# Mutating a nanobody against a Burkholderiales cupin protein

The target was the (S)-ureidoglycine aminohydrolase cupin domain-containing protein from Burkholderiales.

Target sequence: MSIQKLESSSVAPTHTLPDWGAVGLPLGEPVCQLRGQKMVLPLNNQPEVGLWECSPGRFRRQVVSAETMHVLSGDAVFTPDGGAPVALCQGDVYFFPANTTGEWEIRSTMRKVYVLFKQD

Starting nanobody, numbered sequentially along the chain: DVQLVESGGGLVQAGGSLRVSCAASGRTSSIKIMGWFRQAPGKEREFVAAIVWSDGTTYYADSVKGRFTISRDSAKNTVYLQMNSLKPEDTAVYYCAASNDSRLYLFKGPSFYDYWGQGTQVTVSS

Predicted complex (target, then binder):
Amino acid sequence: MSIQKLESSSVAPTHTLPDWGAVGLPLGEPVCQLRGQKMVLPLNNQPEVGLWECSPGRFRRQVVSAETMHVLSGDAVFTPDGGAPVALCQGDVYFFPANTTGEWEIRSTMRKVYVLFKQD
Amino acid sequence: DVQLVESGGGLVQAGGSLRVSCAASGRTSSIKIMGWFRQAPGKEREFVAAIVWSDGTTYYADSVKGRFTISRDSAKNTVYLQMNSLKPEDTAVYYCAASNDSRLYLFKGPSFYDYWGQGTQVTVSS
């Protein structure tokens, strides 16, 4: 297998990203619209690496897997259930532990590179 | 490494009921959510219903809420879609889908699902 690349990840226009649909667990309007591009990896795709882009809105996050996020653009706040809000800013890297639940507020269209550590 | 096989489709009169099922086989222990999508001729594949495998939480598209019920038999790795009060608008190929992905906020999008069945035709006549 050769070296794999996500081309132009920080600058690719939104309309060029595959449509991932509306968020499933919205908290009112506007309803976030998702786009993304998974890197095609050999052998079971573990971990999963890709691009994720989300339009403004609020929704609930329930994710069993741990996830590392590098914010390429936009801004958002994540409030863990029972915890204090965390601002996500362009340029920073965040690690979300396994079983992190809470609420996203996407304030401006946010794009991230992510690494999702899927459980086997 | 996961195979999905739908069954139970057919022709039914408007107002009638039909149950479709989907048996999962292979490496099924990693499945986090299963669901149903449908595609009518000339339209895009649309979300119908989903069930979270760990706790049985269910989600439905607004167009089927109150008429369709998704359920599971975890011992058989099988999901069911009970379709009541069927309308001609429900005519479509119904696809079973499964995902190992724990990002549950993605469940309405087809891209969330890693495994798909071949589909089963449901036709509702007036």

Every binding outcome here was computed from predicted structures, and none was measured.

1. The first variant combined Arg27Glu in the binder's CDR1 with Phe107Asn in CDR3. Arg27 had no consistent target contact, while Phe107 rested on the target's loop residues Gly24 and Leu25. Predicted affinity fell sharply, leaving the starting design as the running best. The variant could not be placed reliably on the target. A small polar amide probably could not replace a ring against leucine, although the charge reversal may also have contributed.

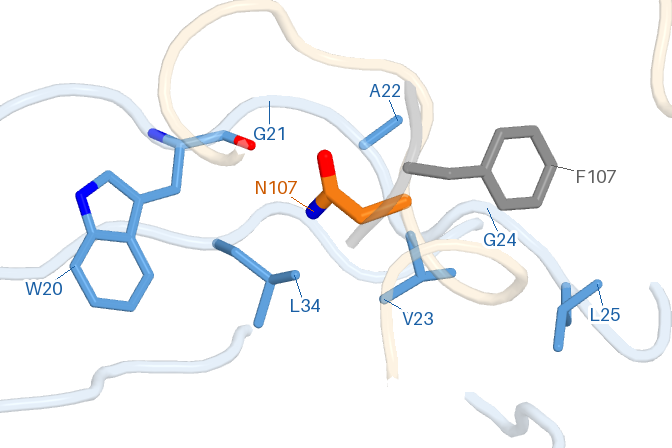
Phe107Asn on the earlier design's pose, with the old side chain gray, the new one orange and target residues, including Gly24 and Leu25, blue. In every panel, a dashed line is a polar contact in that particular model; some don't hold up in repeat predictions, and the text doesn't count them.

2. Asp101Ile and Ser102Phe made two CDR3 neighbors hydrophobic. Asp101 had sat near the target's similarly charged Glu48, and Ser102 had touched target Val64 and hydrogen-bonded to Ser65. The pair was predicted to diminish binding greatly and was dropped. No dependable pose emerged. Any relief of charge repulsion may have been outweighed by replacing a small hydrogen-bonding residue with a bulky ring.

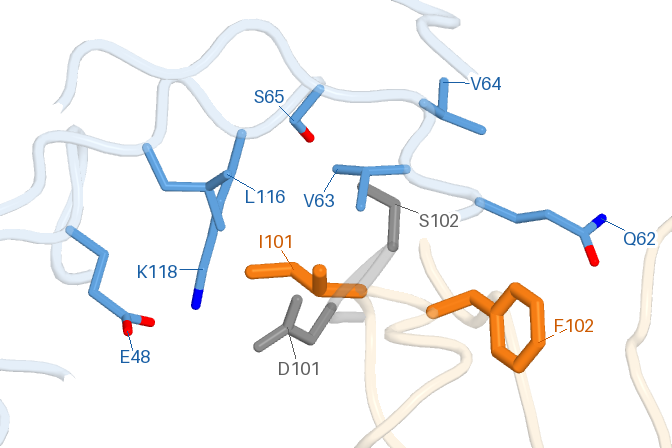
Asp101Ile and Ser102Phe on the earlier design's pose, near target Glu48, Val64 and Ser65.

3. Next came Arg103Ser with Tyr105Ile, both in CDR3. Arg103 had formed a salt bridge with target Glu48, hydrogen-bonded to Tyr114 and lain against Val63, Tyr114 and Leu116. Tyr105 had nestled among target Leu34, Trp52, Phe59, Arg61 and Val63, with a hydrogen bond to Trp52 and a backbone one to Gly24. Predicted affinity fell steeply, and the running best stood. The binding pose became uncertain. The shorter side chains probably could not fill these sites on the target's strands, but their separate effects were unresolved.

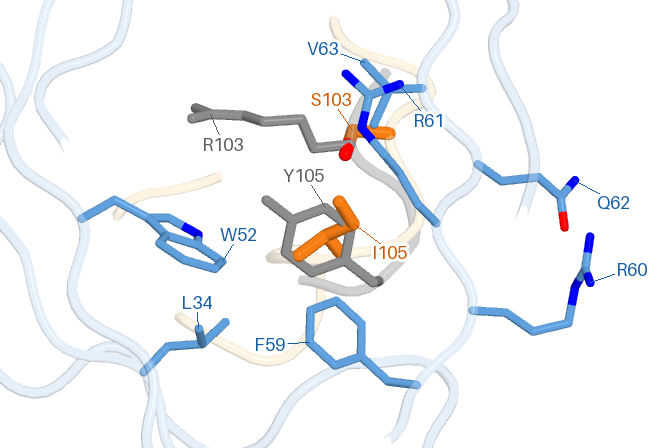
Tyr105Ile and Arg103Ser, with target residues including Leu34, Trp52, Phe59 and Arg61.

4. Ile33Met, Val52Ile and Asn100Gln altered one residue in each CDR, none of which had held a steady target contact. Together they were predicted to boost binding, and the variant became the running best. Ile52 grazed target Gln62, while Met33 and Gln100 stayed out of regular contact. Nearby, binder Ser102 exchanged its hydrogen bond to the target's Ser65 backbone for a backbone pairing with Val64 and settled against Ser65. Binder Arg103 also reached target Trp20. The benefit may have come indirectly from a better seating of CDR3, and no single mutation could be credited.

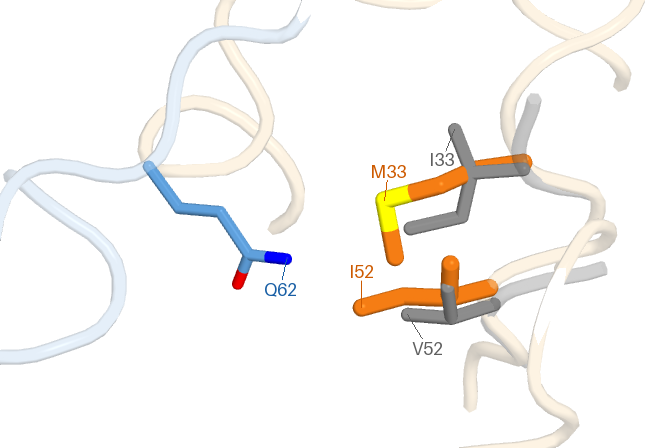
Val52Ile and Ile33Met, shown with target Gln62.

5. Lys32Asn in CDR1 was paired with Gly109Gln in CDR3. Lys32 had leaned on target Val64, and Gly109 had only brushed target Trp20. Predicted affinity rose, and both mutations were carried forward. Asn32 kept just a faint contact with Val64, whereas Gln109 lay against target Gly21 and hydrogen-bonded to the Ala22 backbone. An amide suits the exposed backbone groups of a strand, which offered a plausible reason, though neither mutation was tested alone.

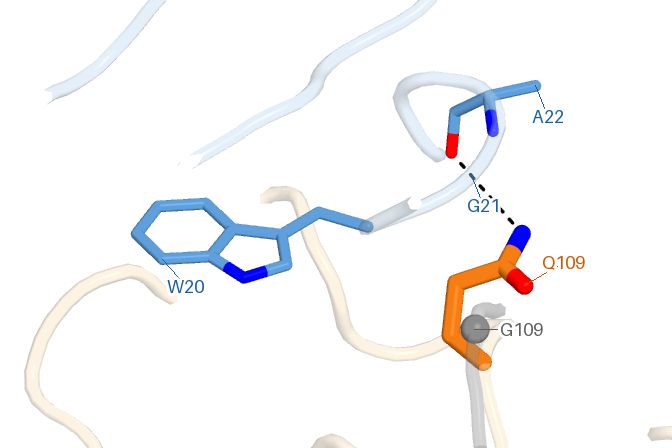
Gly109Gln beside target Trp20, Gly21 and Ala22.

6. Gln109Phe alone replaced the glutamine that contacted target Gly21 and Ala22. It was predicted to diminish binding severely, so glutamine stayed. The ring lay against target Asp19 and Trp20 instead. Phenylalanine's side chain cannot form the hydrogen bond to Ala22, and its bulk may have fitted this spot poorly despite the aromatic neighbor.

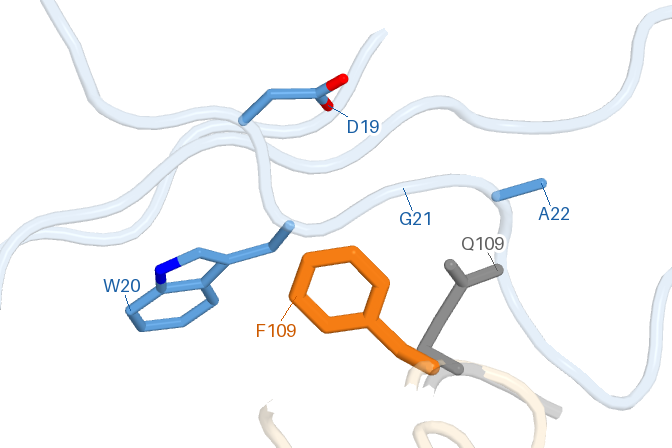
Gln109Phe alongside the target stretch from Asp19 to Ala22.

7. This variant carried Ser102Gln, Arg103Lys and Gln109Trp. On the target, the serine had hydrogen-bonded to Val64 and Ser65, the arginine had engaged Glu48, Tyr114, Trp20, Val63 and Leu116, and the glutamine had bonded to Ala22. A large fall in predicted affinity ruled the variant out. Gln102 still bonded to the same target loop, and Lys103 kept the salt bridge but lost Tyr114 and Val63. Trp109 touched target Trp20 and Gly21 without bonding to Ala22. Lysine may have been an incomplete substitute for arginine, but the aromatic residue at position 109 could also have explained the loss.

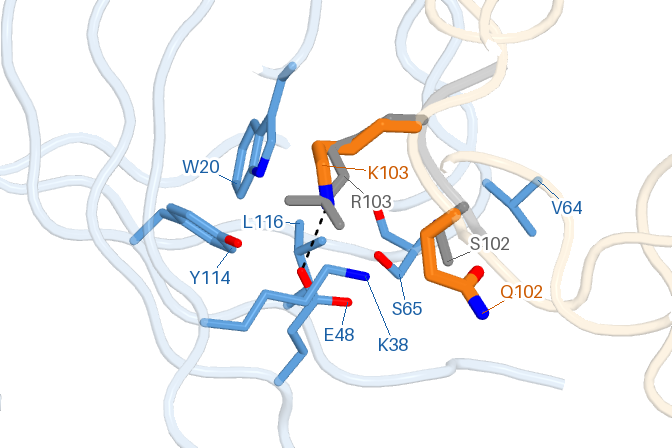
Arg103Lys and Ser102Gln, with target residues including Glu48, Val64, Ser65 and Tyr114.

8. Ser30Arg lengthened a CDR1 residue that had lightly touched the target's last residue, Asp120. Predicted affinity was essentially unchanged, and the mutation was not kept. Arg30 did lie against Asp120 and form a salt bridge with it. A charge pair at a chain end, probably mobile and exposed to water, may have been worth little.

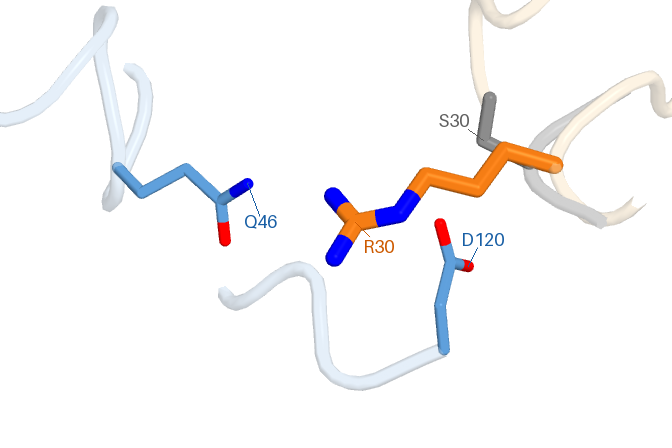
Ser30Arg with target Gln46 and Asp120.

9. Ser99Met changed a residue at the base of CDR3 that had no lasting target contact. The mutation was predicted to boost binding and joined the running best. Met99 did not engage the target either, but binder Phe112 now rested on target Trp20, while binder Asp101 lost a salt bridge with target Lys38. The larger side chain may have helped by adjusting the loop's shape from within the nanobody.

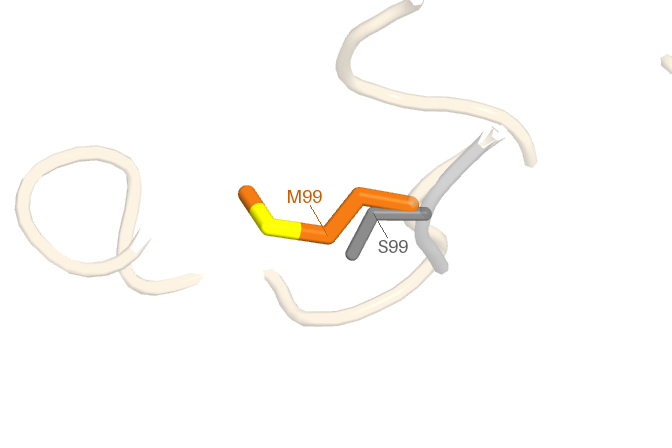
Ser99Met, with no target residue close enough to be drawn.

10. Tyr59Trp in CDR2 accompanied Arg103Tyr. Binder Tyr59 had contacted target Leu25, and Arg103 had linked target Glu48 and Tyr114. Predicted affinity fell far below that of the running best. The pose shifted, and Trp59 made no stable contact. Tyr103 reached target Trp52 and hydrogen-bonded to target Glu67 and Lys112, but the salt bridge was gone, as were binder Ser102's hydrogen bonds to target Val64 and Ser65. The new contacts apparently did not make up for those displaced.

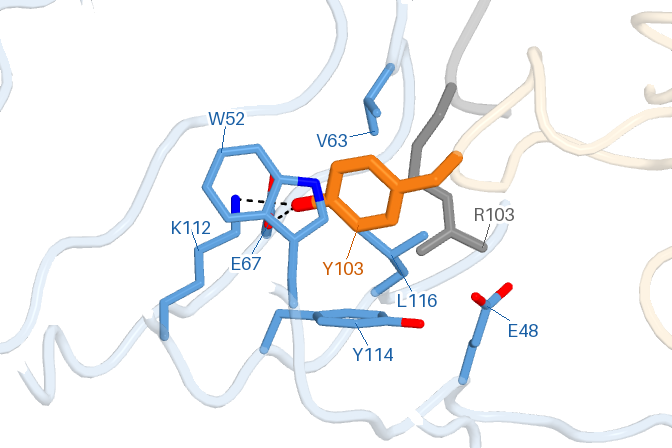
Arg103Tyr among target residues including Glu48, Trp52, Glu67 and Lys112.

11. Phe107Val changed only the ring that lay over target Gly24 and Leu25. It was predicted to diminish binding strongly and was discarded. The variant had no trustworthy placement on the target. Because valine is also hydrophobic, this suggested that the loop needed the reach and broad face of the ring, consistent with the earlier variant containing Phe107Asn.

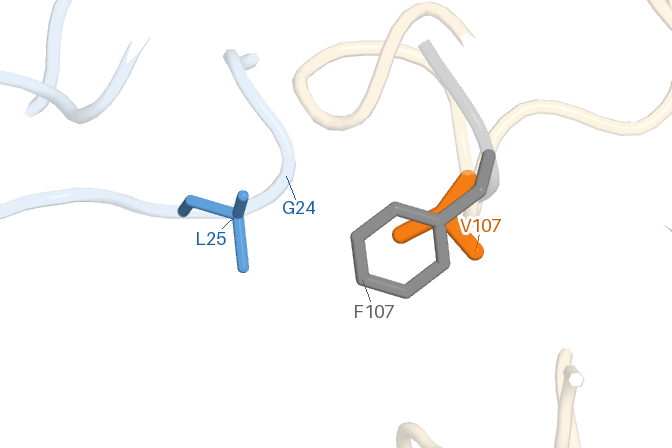
Phe107Val on the earlier design's pose, beside target Gly24 and Leu25.

12. Gln100Leu put a hydrophobic side chain at a CDR3 position without a regular target partner. Predicted affinity held about level, and the running best kept glutamine. Leu100 likewise found no partner, which probably explained the tolerance.

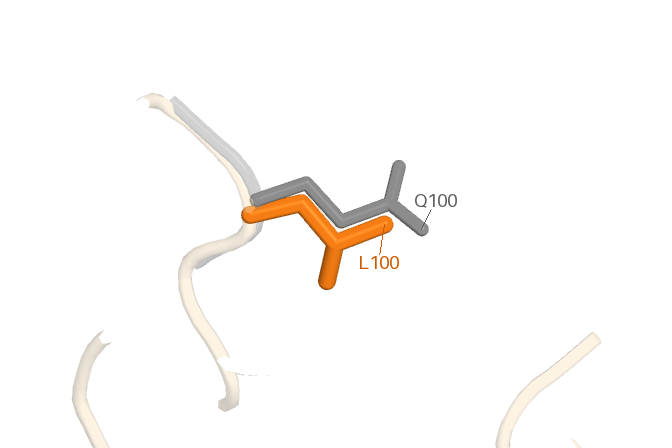
Gln100Leu, with no target residue near enough to show.

13. Asn32Phe, Arg103Glu and Gln109Lys came together. Asn32 had skimmed target Val64, Arg103 had paired with target Glu48, and Gln109 had bonded to target Ala22. Predicted affinity fell heavily, and none was retained. No reliable pose remained to inspect. Glutamate at position 103 would be expected to repel Glu48, even with the target's Lys38 nearby, though the other mutations may have shared the blame.

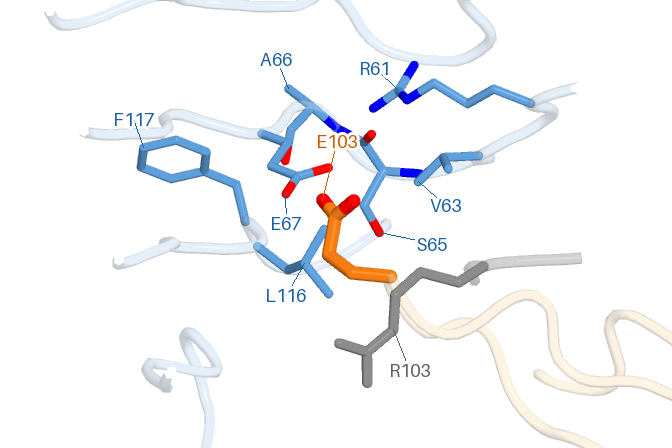
Arg103Glu on the earlier design's pose, near target Arg61, Val63, Glu67 and Leu116.

14. Arg103Ile, Lys108Thr and Phe112Asn shortened three CDR3 side chains. Arg103 had held target Glu48 and Tyr114, Lys108 had touched target Gly24 and bonded to its backbone, and Phe112 had lain on target Trp20. The combination was predicted to diminish binding substantially, so the running best remained. Its position on the target was uncertain, plausibly because a charge pair and an aromatic contact had been removed at once.

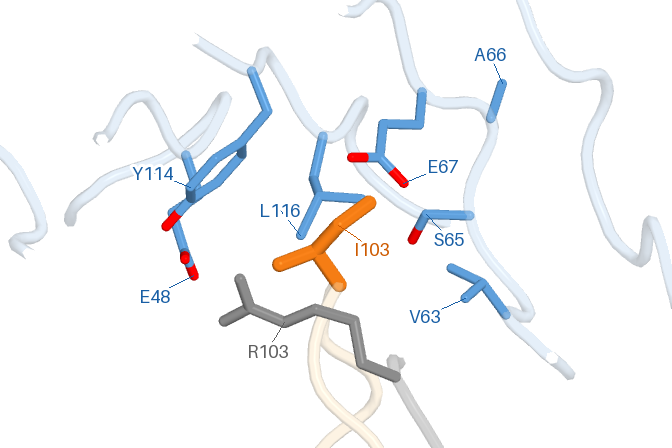
Arg103Ile on the earlier design's pose, near target Glu48, Val63, Tyr114 and Leu116.

15. Leu104Phe was combined with Gln109Trp and Phe112Leu. Leu104, in CDR3, had paired with the backbone of target Gln62 and touched Gln62 and Val64; Gln109 had bonded to target Ala22, and Phe112 had met target Trp20. Predicted affinity fell by a wide margin, and the variant was set aside. Phe104 and Leu112 kept their predecessors' partners. Trp109 spread over target Asp19, Trp20 and Gly21, bonding to the backbone of Asp19 rather than Ala22, and binder Lys108 lost its hydrogen bond to target Gly24. Despite gains elsewhere, including a restored salt bridge from binder Asp101 to target Lys38, the result fitted a poor tolerance for rings at position 109, without isolating that cause.

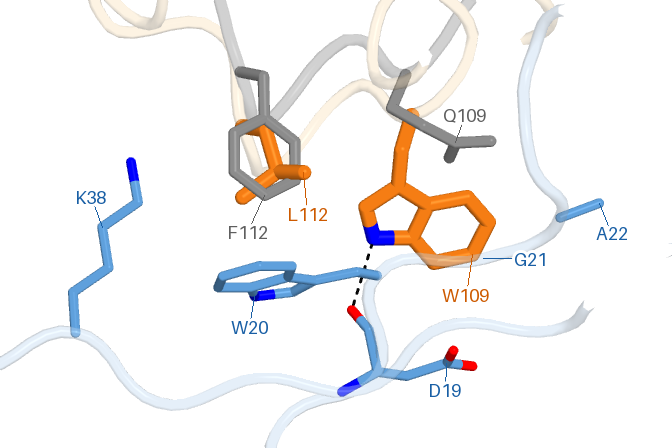
Gln109Trp and Phe112Leu, with target Asp19 through Ala22 and Lys38.

The best design overall was variant 9, which carried Lys32Asn, Ile33Met, Val52Ile, Ser99Met, Asn100Gln and Gly109Gln. Its predicted affinity was far above the starting design's, and its interface was modelled with confidence.

Final sequence: DVQLVESGGGLVQAGGSLRVSCAASGRTSSINMMGWFRQAPGKEREFVAAIIWSDGTTYYADSVKGRFTISRDSAKNTVYLQMNSLKPEDTAVYYCAAMQDSRLYLFKQPSFYDYWGQGTQVTVSS

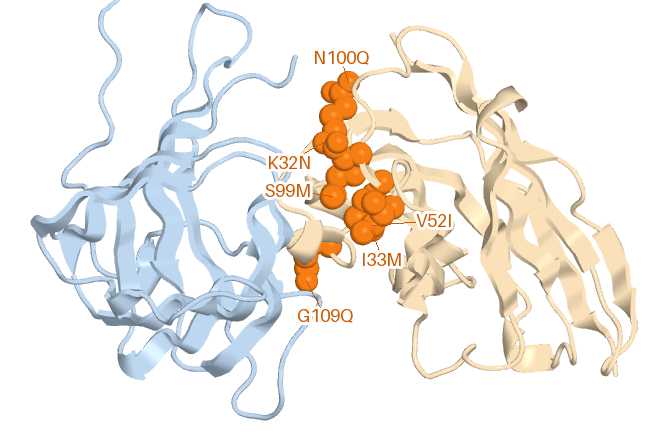
The final complex, with the target pale blue, the binder pale orange and side chains that differ from the start as orange spheres.

Against this target, the predictions favored an interface carried by CDR3, with binder Tyr59 adding a contact to target Leu25. They favored arginine at binder position 103 to join target Glu48 and Tyr114, tyrosine at 105 to fit beside target Trp52, and a small polar residue at 102 for the target's Val64 and Ser65, with binder Leu104 pairing to the backbone of target Gln62. Those preferences came from combined mutations. Single mutations gave firmer support to phenylalanine at 107 over target Gly24 and Leu25, glutamine at 109 for the target's Ala22 backbone, and methionine at 99, which seemed to help binder Phe112 reach target Trp20.

The predictions disfavored shrinking Phe107, placing an aromatic ring at 109, and every variant that replaced Arg103, while an added salt bridge at the target's chain end brought no clear gain. They favored keeping the central side chains and refining the residues around and behind them.